# Mutating a nanobody against a lipid transfer protein

The target is a phosphatidylglycerol/phosphatidylinositol transfer protein from Gigasporaceae.

Target sequence: MNQKFILAFILLVALSNPYDHFNIIVSPDPLIPGQNATFSVSGTLKQDITNNGVLIIEFQNQYFVPVGVDPTTSVPQTTAGNQFNVIFELKVPPNLPSSYNILAMIENGDVPIGCAIAQVN

Starting nanobody: QVQLVESGGGLVQAGGSLRLSCAASGYLSPDTMMGWFRQAPGKEREGVAAMLILFEITLYADSVKGRFTISRDKGKNTVYLQMDSLKPEDTATYYCAAYIFRDTSDGGYHWGQGTQVTVSS

The predicted pose of the binder on its target:
């Protein structure tokens, strides 16, 4: 296999996962069931977010089952290659158990862009 | 609609390794989570590891972090659980599950029949 084919395989493997793994920071940490909290989701984009960007938050119990509804907020328009930071204030489900997961998904017009996750306990 | 076929359970000595496989058939939406739960006699079923398939984002129970690895076969609806450094307390029936991330209104959980893992001291 010549060096051009080896480079092409390496590039294809590097691009095989087009979706970003973002950072998520919550405040307060740990979350307090039934109270408001701030969720900061940030990262560098591989794909554009146009005027149809949304951030979706899902809380899950220890069985990976959603707790409550999945709140959403709009995400500002951002060009690929740039850093973004979205801040979302929302009420923590009052029935959030002591062990839980937080999934944050960013979509652009129903197209998945990237995710962040936090596990507690 | 979703059917799960598990394999790879068995008897192993403490410190040993096993790899579980779960093949899913039927439609899986981009939001599908697949994962592993376990239940020992006299205990409640607990989550072990899960993956949000599209993003390859993983979740682990604290008791298995660093020892178990969930992975998938790209291009197939198959997830694996590599279990290393096995302990007698890992003895349980292991269940594969598939779950749709944002929509559980129709009972979006599908379970495999389980495979026994027994770790002898």
């Amino acid at each position: 296999m010549n060096q051009k084919f080896i480079l092409a395989f390496i590039l294809l493997v590097a691009l095989s996962n087009p979706y970003d793994h973002f950072n998520i920071i919550v405040s307060p940490d740990p979350l307090i069931p039934g109270q408001n909290a701030t969720f900061s989701v940030s990262g560098t984009l591989k794909q554009d977010i146009t005027n149809n960007g949304v951030l979706i938050i899902e809380f899950q119990n220890q069985y990976f089952v959603p707790v409550g509804v999945d709140p959403t907020t709009s995400v500002p328009q951002t060009t690929a290659g740039n850093q973004f930071n979205v801040i979302f204030e929302l009420k923590v489900p009052p029935n959030l158990p002591s062990s839980y997961n937080i999934l944050a998904m960013i979509e652009n017009g129903d197209v998945p862009i990237g995710c962040a996750i936090a596990q507690v306990n | 609609q979703v059917q799960l076929v598990e394999s790879g359970g068995g008897l192993v000595q403490a410190g040993g390794s096993l790899r579980l496989s779960c093949a899913a058939s039927g439609y899986l939406s981009p939001d599908t989570m697949m994962g592993w739960f376990r239940q020992a006699p006299g205990k409640e079923r607990e989550g072990v590891a899960a993956m949000l398939i599209l993003f390859e984002i993983t979740l682990y129970a604290d008791s298995v972090k660093g020892r178990f690895t969930i992975s998938r076969d790209k291009g197939k609806n198959t997830v694996y659980l590599q279990m290393d450094s096995l302990k007698p307390e890992d003895t349980a029936t292991y269940y594969c599950a598939a779950y749709i991330f944002r929509d559980t209104s129709d009972g979006g959980y599908h379970w495999g029949q389980g495979t026994q893992v027994t770790v002898s001291s």

The site spans target strands, including E58, Q60, L103, M105, C115 and I117, and loops carrying Y19, F64 and P66. Numbering runs sequentially along each chain, without an antibody scheme.

All structures here are computer models, and the binding outcomes are predicted from them rather than measured. Each variant is compared with the template, the best design so far. The first template is the starting nanobody, which has no reliable docking position.

## T58I

Q: Can I order T58I without worrying about losing binding?

A: Yes, binding is predicted to hold steady. The isoleucine, in CDR2, forms no lasting contact with the target, so its hydrophobic surface seems to go unused. The template keeps T58.

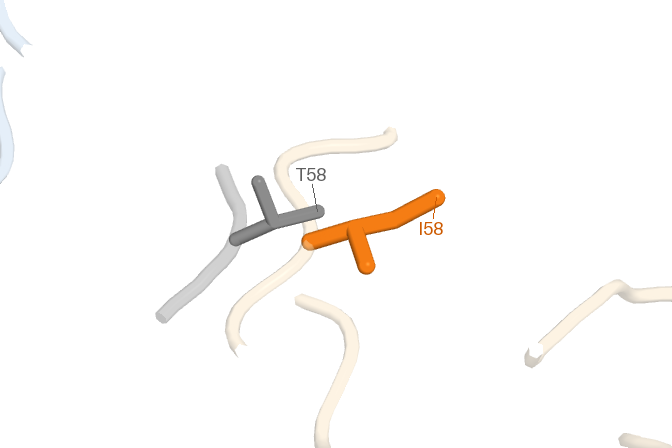
Binder T58I has no target residue near enough to draw; close-ups show the old side chain in gray, the new in orange and target residues in blue. Throughout, dashed lines are the polar contacts of just the one model drawn; a bond that most other predictions lack is treated as absent in the text.

## F101Y

Q: How does F101Y affect the bound state?

A: The modelled bound state is destabilised. The mutation adds a hydroxyl to a CDR3 ring, but neither version docks convincingly, so contacts cannot explain the loss. F101 stays.

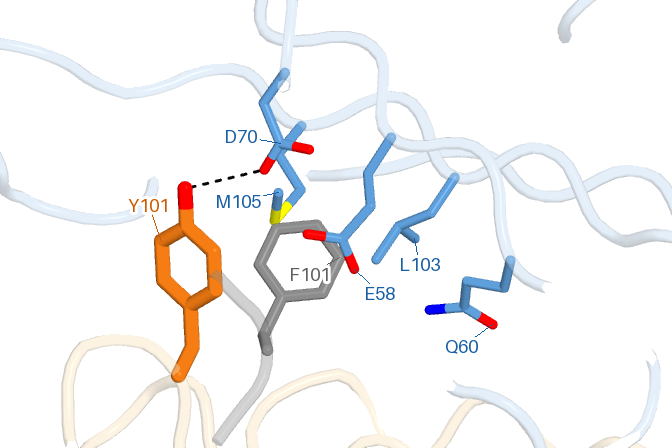
Binder F101Y with target E58, Q60, D70, L103 and M105.

## D31I

Q: What is the effect of D31I on binding?

A: Unfavourable: predicted binding suffers. A CDR1 acid becomes hydrophobic, but the placement is uncertain before and after, leaving the cause open. D31 stays.

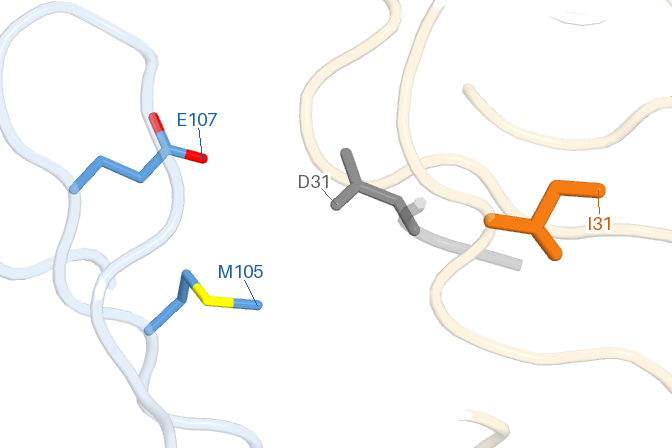
Binder D31I with target M105 and E107.

## M33L

Q: Can I order M33L without risking binding?

A: No, binding is expected to drop. Branched leucine replaces flexible methionine in CDR1, again with no dependable complex to interpret. M33 stays.

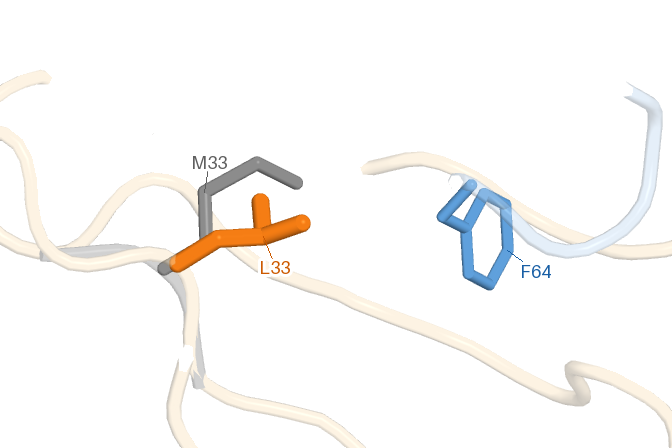
Binder M33L with target F64, the old binder overlaid on the new pose.

## R102I

Q: How would you characterise the impact of R102I on the bound state?

A: The predicted bound state is stabilised, and the nanobody now has a credible pose. I102, in CDR3, only grazes target E58 and D70, so its contacts do not explain the gain. Shedding the long arginine may help the loop settle. This variant becomes the template.

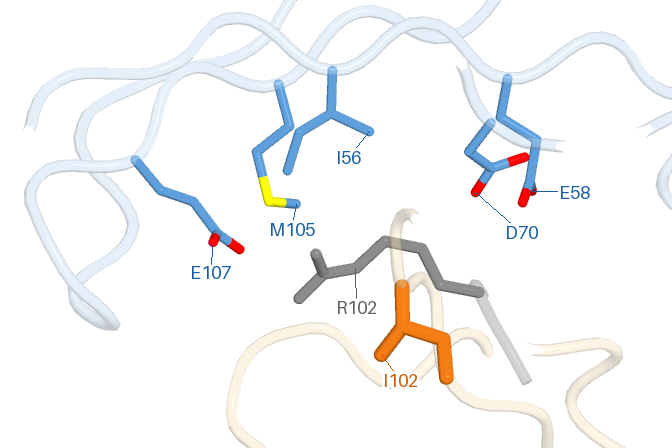
Binder R102I with target I56, E58, D70, M105 and E107.

## F55Y

Q: Characterise the effect of F55Y on binding.

A: Unfavourable: computed binding weakens. In CDR2, F55 nestles against target Y19, M105, P112, G114 and C115, and makes a backbone hydrogen bond to H21. With tyrosine, the pose becomes uncertain. This largely nonpolar patch may have no room or partner for a hydroxyl. F55 stays.

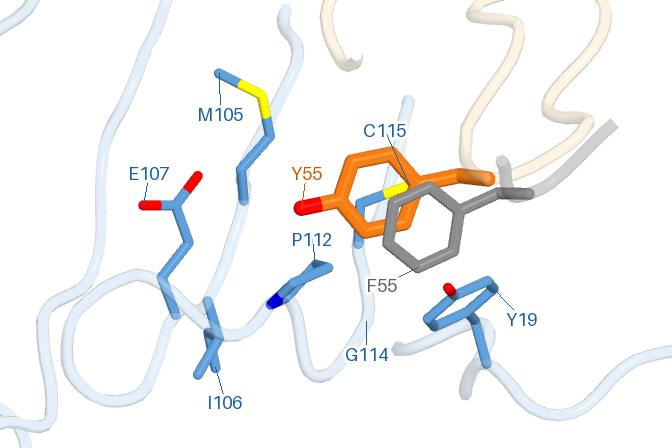
Binder F55Y with target Y19, M105, P112, G114 and C115.

## M33L on the R102I template

Q: Can I order M33L in this background without losing binding?

A: No, predicted binding falls sharply. M33 in CDR1 just brushes target Q60 and L103, yet with leucine the model no longer places the nanobody reliably. Such light contacts cannot account for this, though methionine's flexibility may matter. M33 stays.

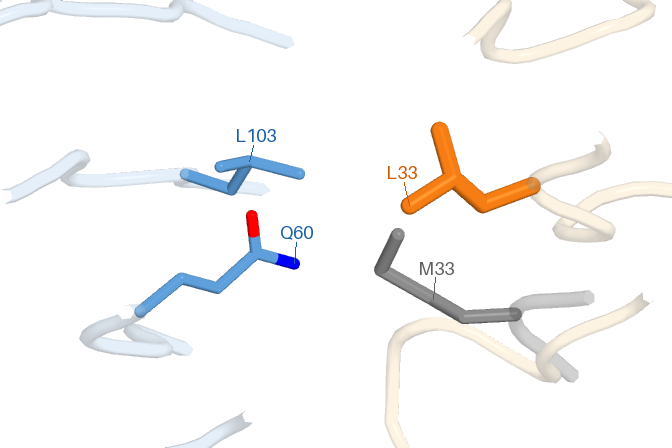
Binder M33L with target Q60 and L103.

## Y99R

Q: What does Y99R do to the bound state?

A: The modelled bound state is stabilised. In CDR3, Y99 hydrogen-bonds to target E58 and Q60 and rests against E58 and P66. Arginine keeps the P66 contact and trades the hydrogen bonds for a salt bridge with E58. Pairing opposite charges probably drives the gain. R99 joins the template.

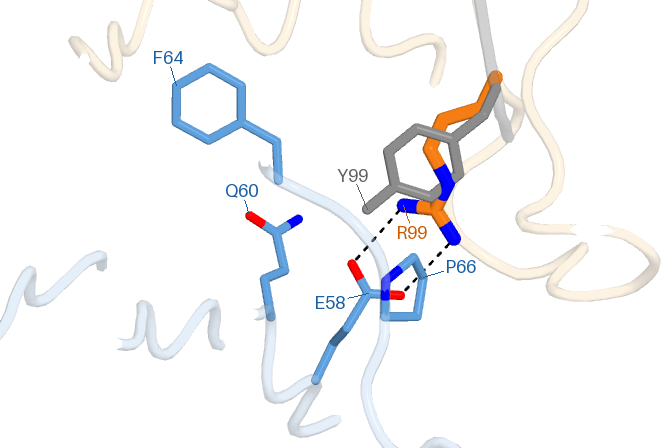
Binder Y99R with target E58, Q60, F64 and P66.

## F55E

Q: How would you characterise the effect of F55E on binding?

A: Strongly unfavourable: predicted binding suffers badly. The CDR2 ring covers target P112, I113, G114 and C115, whereas glutamate reaches only C115. Binder L52 also loses target M105 and C115. A charge here seems to disrupt the whole hydrophobic cluster. F55 stays.

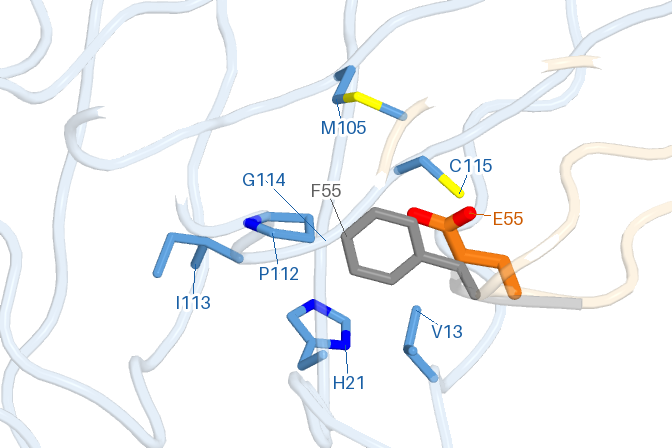
Binder F55E with target M105, P112, I113, G114 and C115.

## D31N

Q: Can I order D31N without worrying about binding?

A: Yes, predicted binding is about the same. D31 in CDR1 leans on target M105 and sits near the similarly charged E107. Asparagine keeps M105 and replaces the repulsion with a hydrogen bond to E107. However, binder F55 loses target I113, which may offset the benefit. D31 stays.

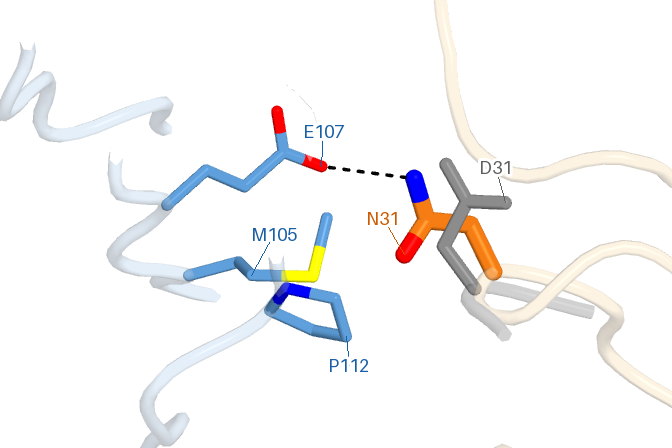
Binder D31N with target M105, E107 and P112.

## T104S

Q: What is the impact of T104S on the bound state?

A: The computed bound state is essentially unaltered. T104 in CDR3 touches target P66, while serine, a methyl group smaller, has no persistent contact. That touch appears to be worth little. T104 stays.

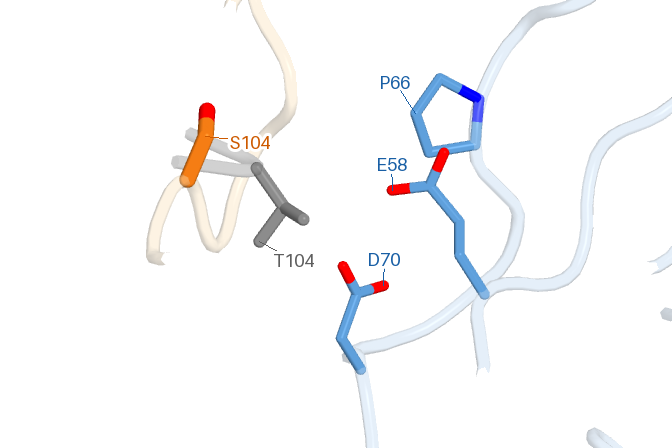
Binder T104S with target E58, P66 and D70.

## F101D

Q: Characterise the effect of F101D on binding.

A: Unfavourable: predicted binding declines. F101 in CDR3 lies against target I56, E58, L103 and M105, and aspartate holds none of them. The nanobody shifts: its F37 and Y109 pick up target Y63 and F64, while its P30, L52 and F55 lose target P112, C115 and I113, respectively. An acid likely suits neither the hydrophobic surface nor nearby E58. F101 stays.

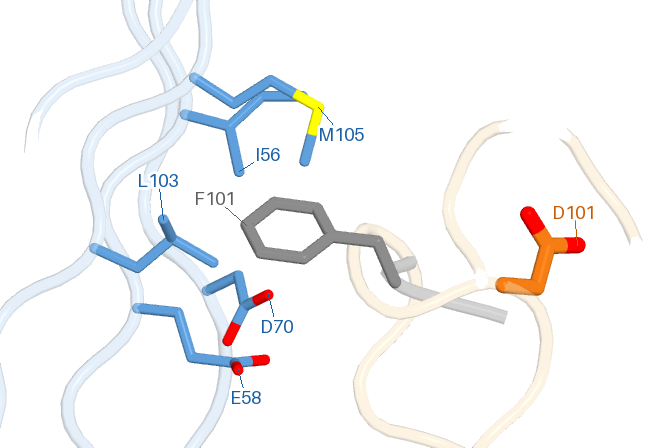
Binder F101D with target I56, E58, L103 and M105.

## L59Q

Q: Can I order L59Q without sacrificing binding?

A: No, binding is predicted to drop. L59 in CDR2 contacts target F64, I117 and Q119. Glutamine retains F64 and I117 and adds a hydrogen bond to Q60, but loses Q119. The bond probably does not repay the cost of burying a polar amide. L59 stays.

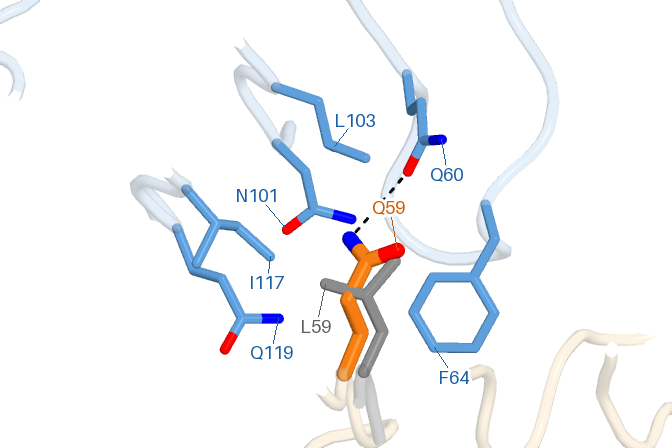
Binder L59Q with target Q60, F64, I117 and Q119.

## M33Y

Q: How does M33Y affect the bound state?

A: The predicted bound state is destabilised. Where methionine skims target Q60 and L103, the CDR1 tyrosine hydrogen-bonds to Q60. Binder L52 gains target L103 but loses C115. Together with leucine's result, this suggests a space that favours a slender, flexible side chain. M33 stays.

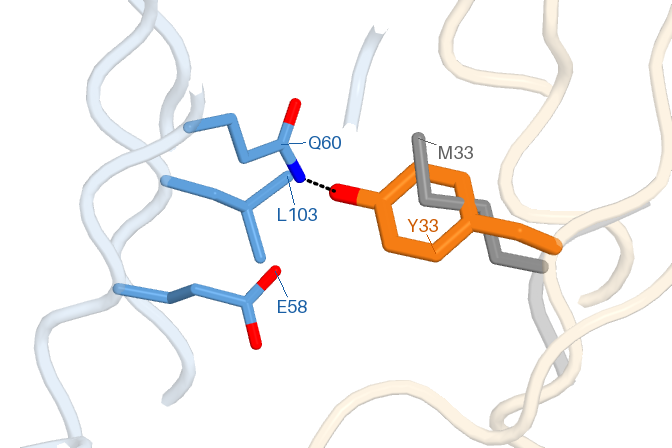
Binder M33Y with target E58, Q60 and L103.

## R99S

Q: What is the effect of R99S on binding?

A: Strongly unfavourable: modelled binding is much weaker. The CDR3 arginine's salt bridge to target E58 and its contact with P66 both vanish. Serine is uncharged and apparently too short to reach either. R99 stays.

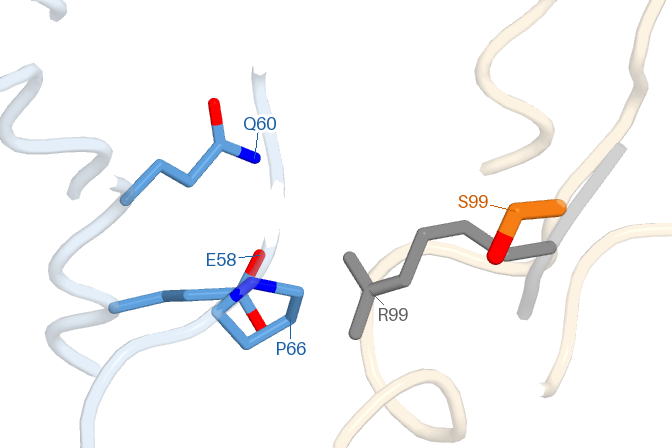
Binder R99S with target E58, Q60 and P66.

## I102G

Q: Can I order I102G without worrying about losing binding?

A: Yes, binding is predicted to improve. In this template, I102 of CDR3 makes only a glancing contact with target E107, and glycine is similarly marginal at E58 and D70. Contacts explain little, but the progression from arginine to isoleucine to glycine suggests the loop benefits from less bulk. G102 joins the template.

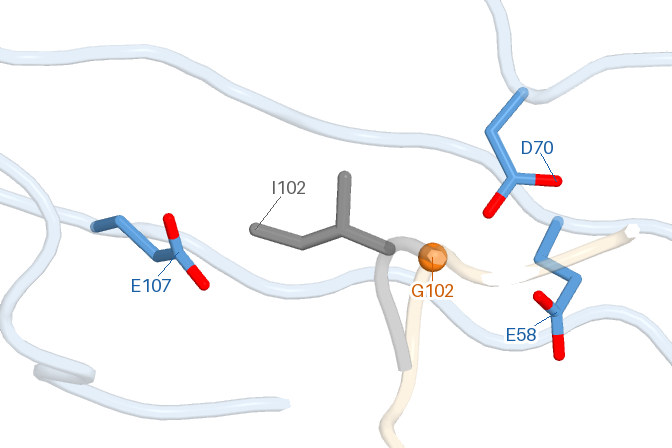
Binder I102G with target E58, D70 and E107.

## R99L

Q: How would you characterise the impact of R99L on the bound state?

A: The computed bound state is greatly destabilised. Leucine gives up the CDR3 salt bridge to target E58 and the firm contact with P66, merely brushing Q60, F64 and P66. Binder F37 gains target F64, while binder D31 loses target M105. As tyrosine and serine also trail arginine, a positive charge with long reach appears to be what counts. R99 stays.

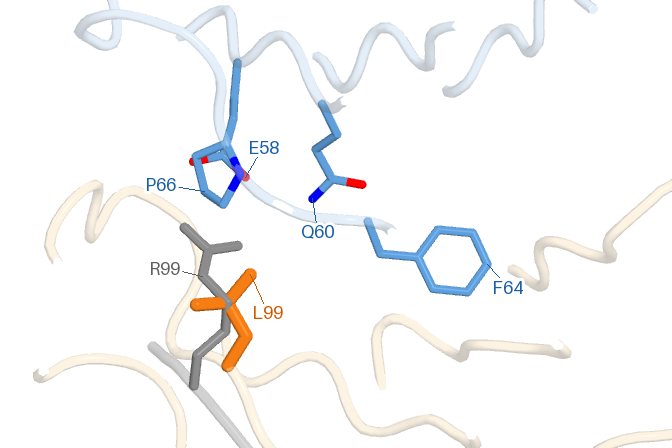
Binder R99L with target E58, Q60, F64 and P66.

## I57A

Q: Characterise the effect of I57A on binding.

A: Favourable: predicted binding improves. I57 in CDR2 contacts target H21, C115 and I117. Alanine keeps only I117, while binder L59 gains target N101. The smaller side chain may let CDR2 seat more comfortably. A57 joins the template.

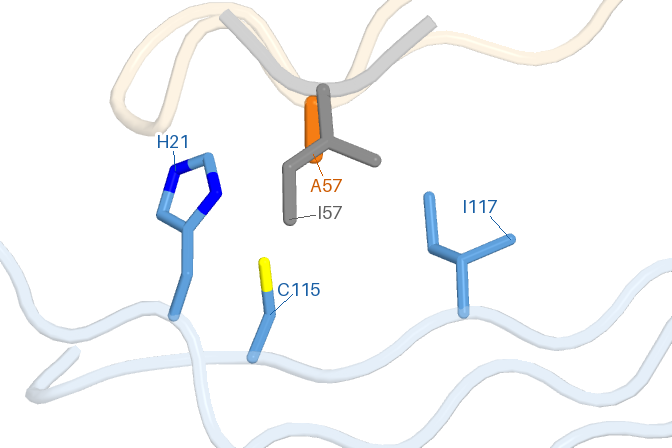
Binder I57A with target H21, C115 and I117.

## The final design

The best design carries I57A, Y99R and R102G, the last reached by way of isoleucine. It is predicted to bind far better than the starting nanobody, with a confidently modelled interface.

Final sequence: QVQLVESGGGLVQAGGSLRLSCAASGYLSPDTMMGWFRQAPGKEREGVAAMLILFEATLYADSVKGRFTISRDKGKNTVYLQMDSLKPEDTATYYCAARIFGDTSDGGYHWGQGTQVTVSS

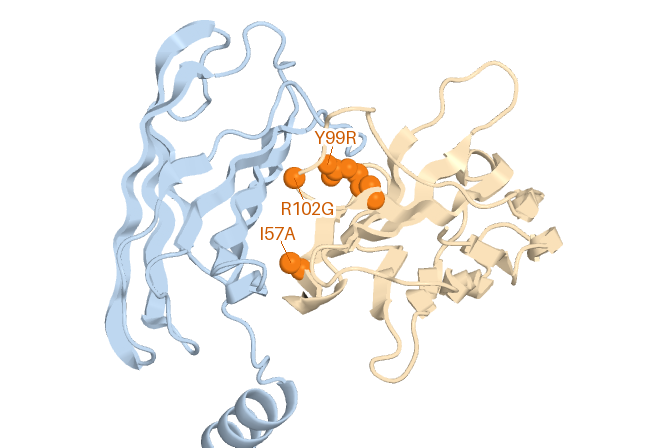
The final complex, with the target in pale blue, the binder in pale orange and side chains that differ from the start as orange spheres.

## What this target wants

The predictions favour hydrophobic packing supported by a well-placed charge. Binder F55 covers target Y19, M105 and P112 through C115, while binder F101 sits on target I56, E58, L103 and M105. Phenylalanine outperforms tyrosine and an acid at each position, although F101Y was tried only before a reliable pose emerged. Binder L59 suits the surface around target F64, L103 and I117 better than glutamine does. At binder position 99, the models prefer arginine, paired with target E58.

Around these anchors, the predictions favour small residues at binder positions 57 and 102 and methionine at 33. T58I, D31N and T104S make little difference on the templates tested. Binder L52 and L54 add hydrophobic contacts, and framework residues E46, Y60 and D62 reach target Y63, Q119 and N121, respectively, but no variant tests their value.

The models argue against polar groups on the hydrophobic anchors, against removing the charge at binder position 99, and against assuming that an extra hydrogen bond or a larger side chain will help.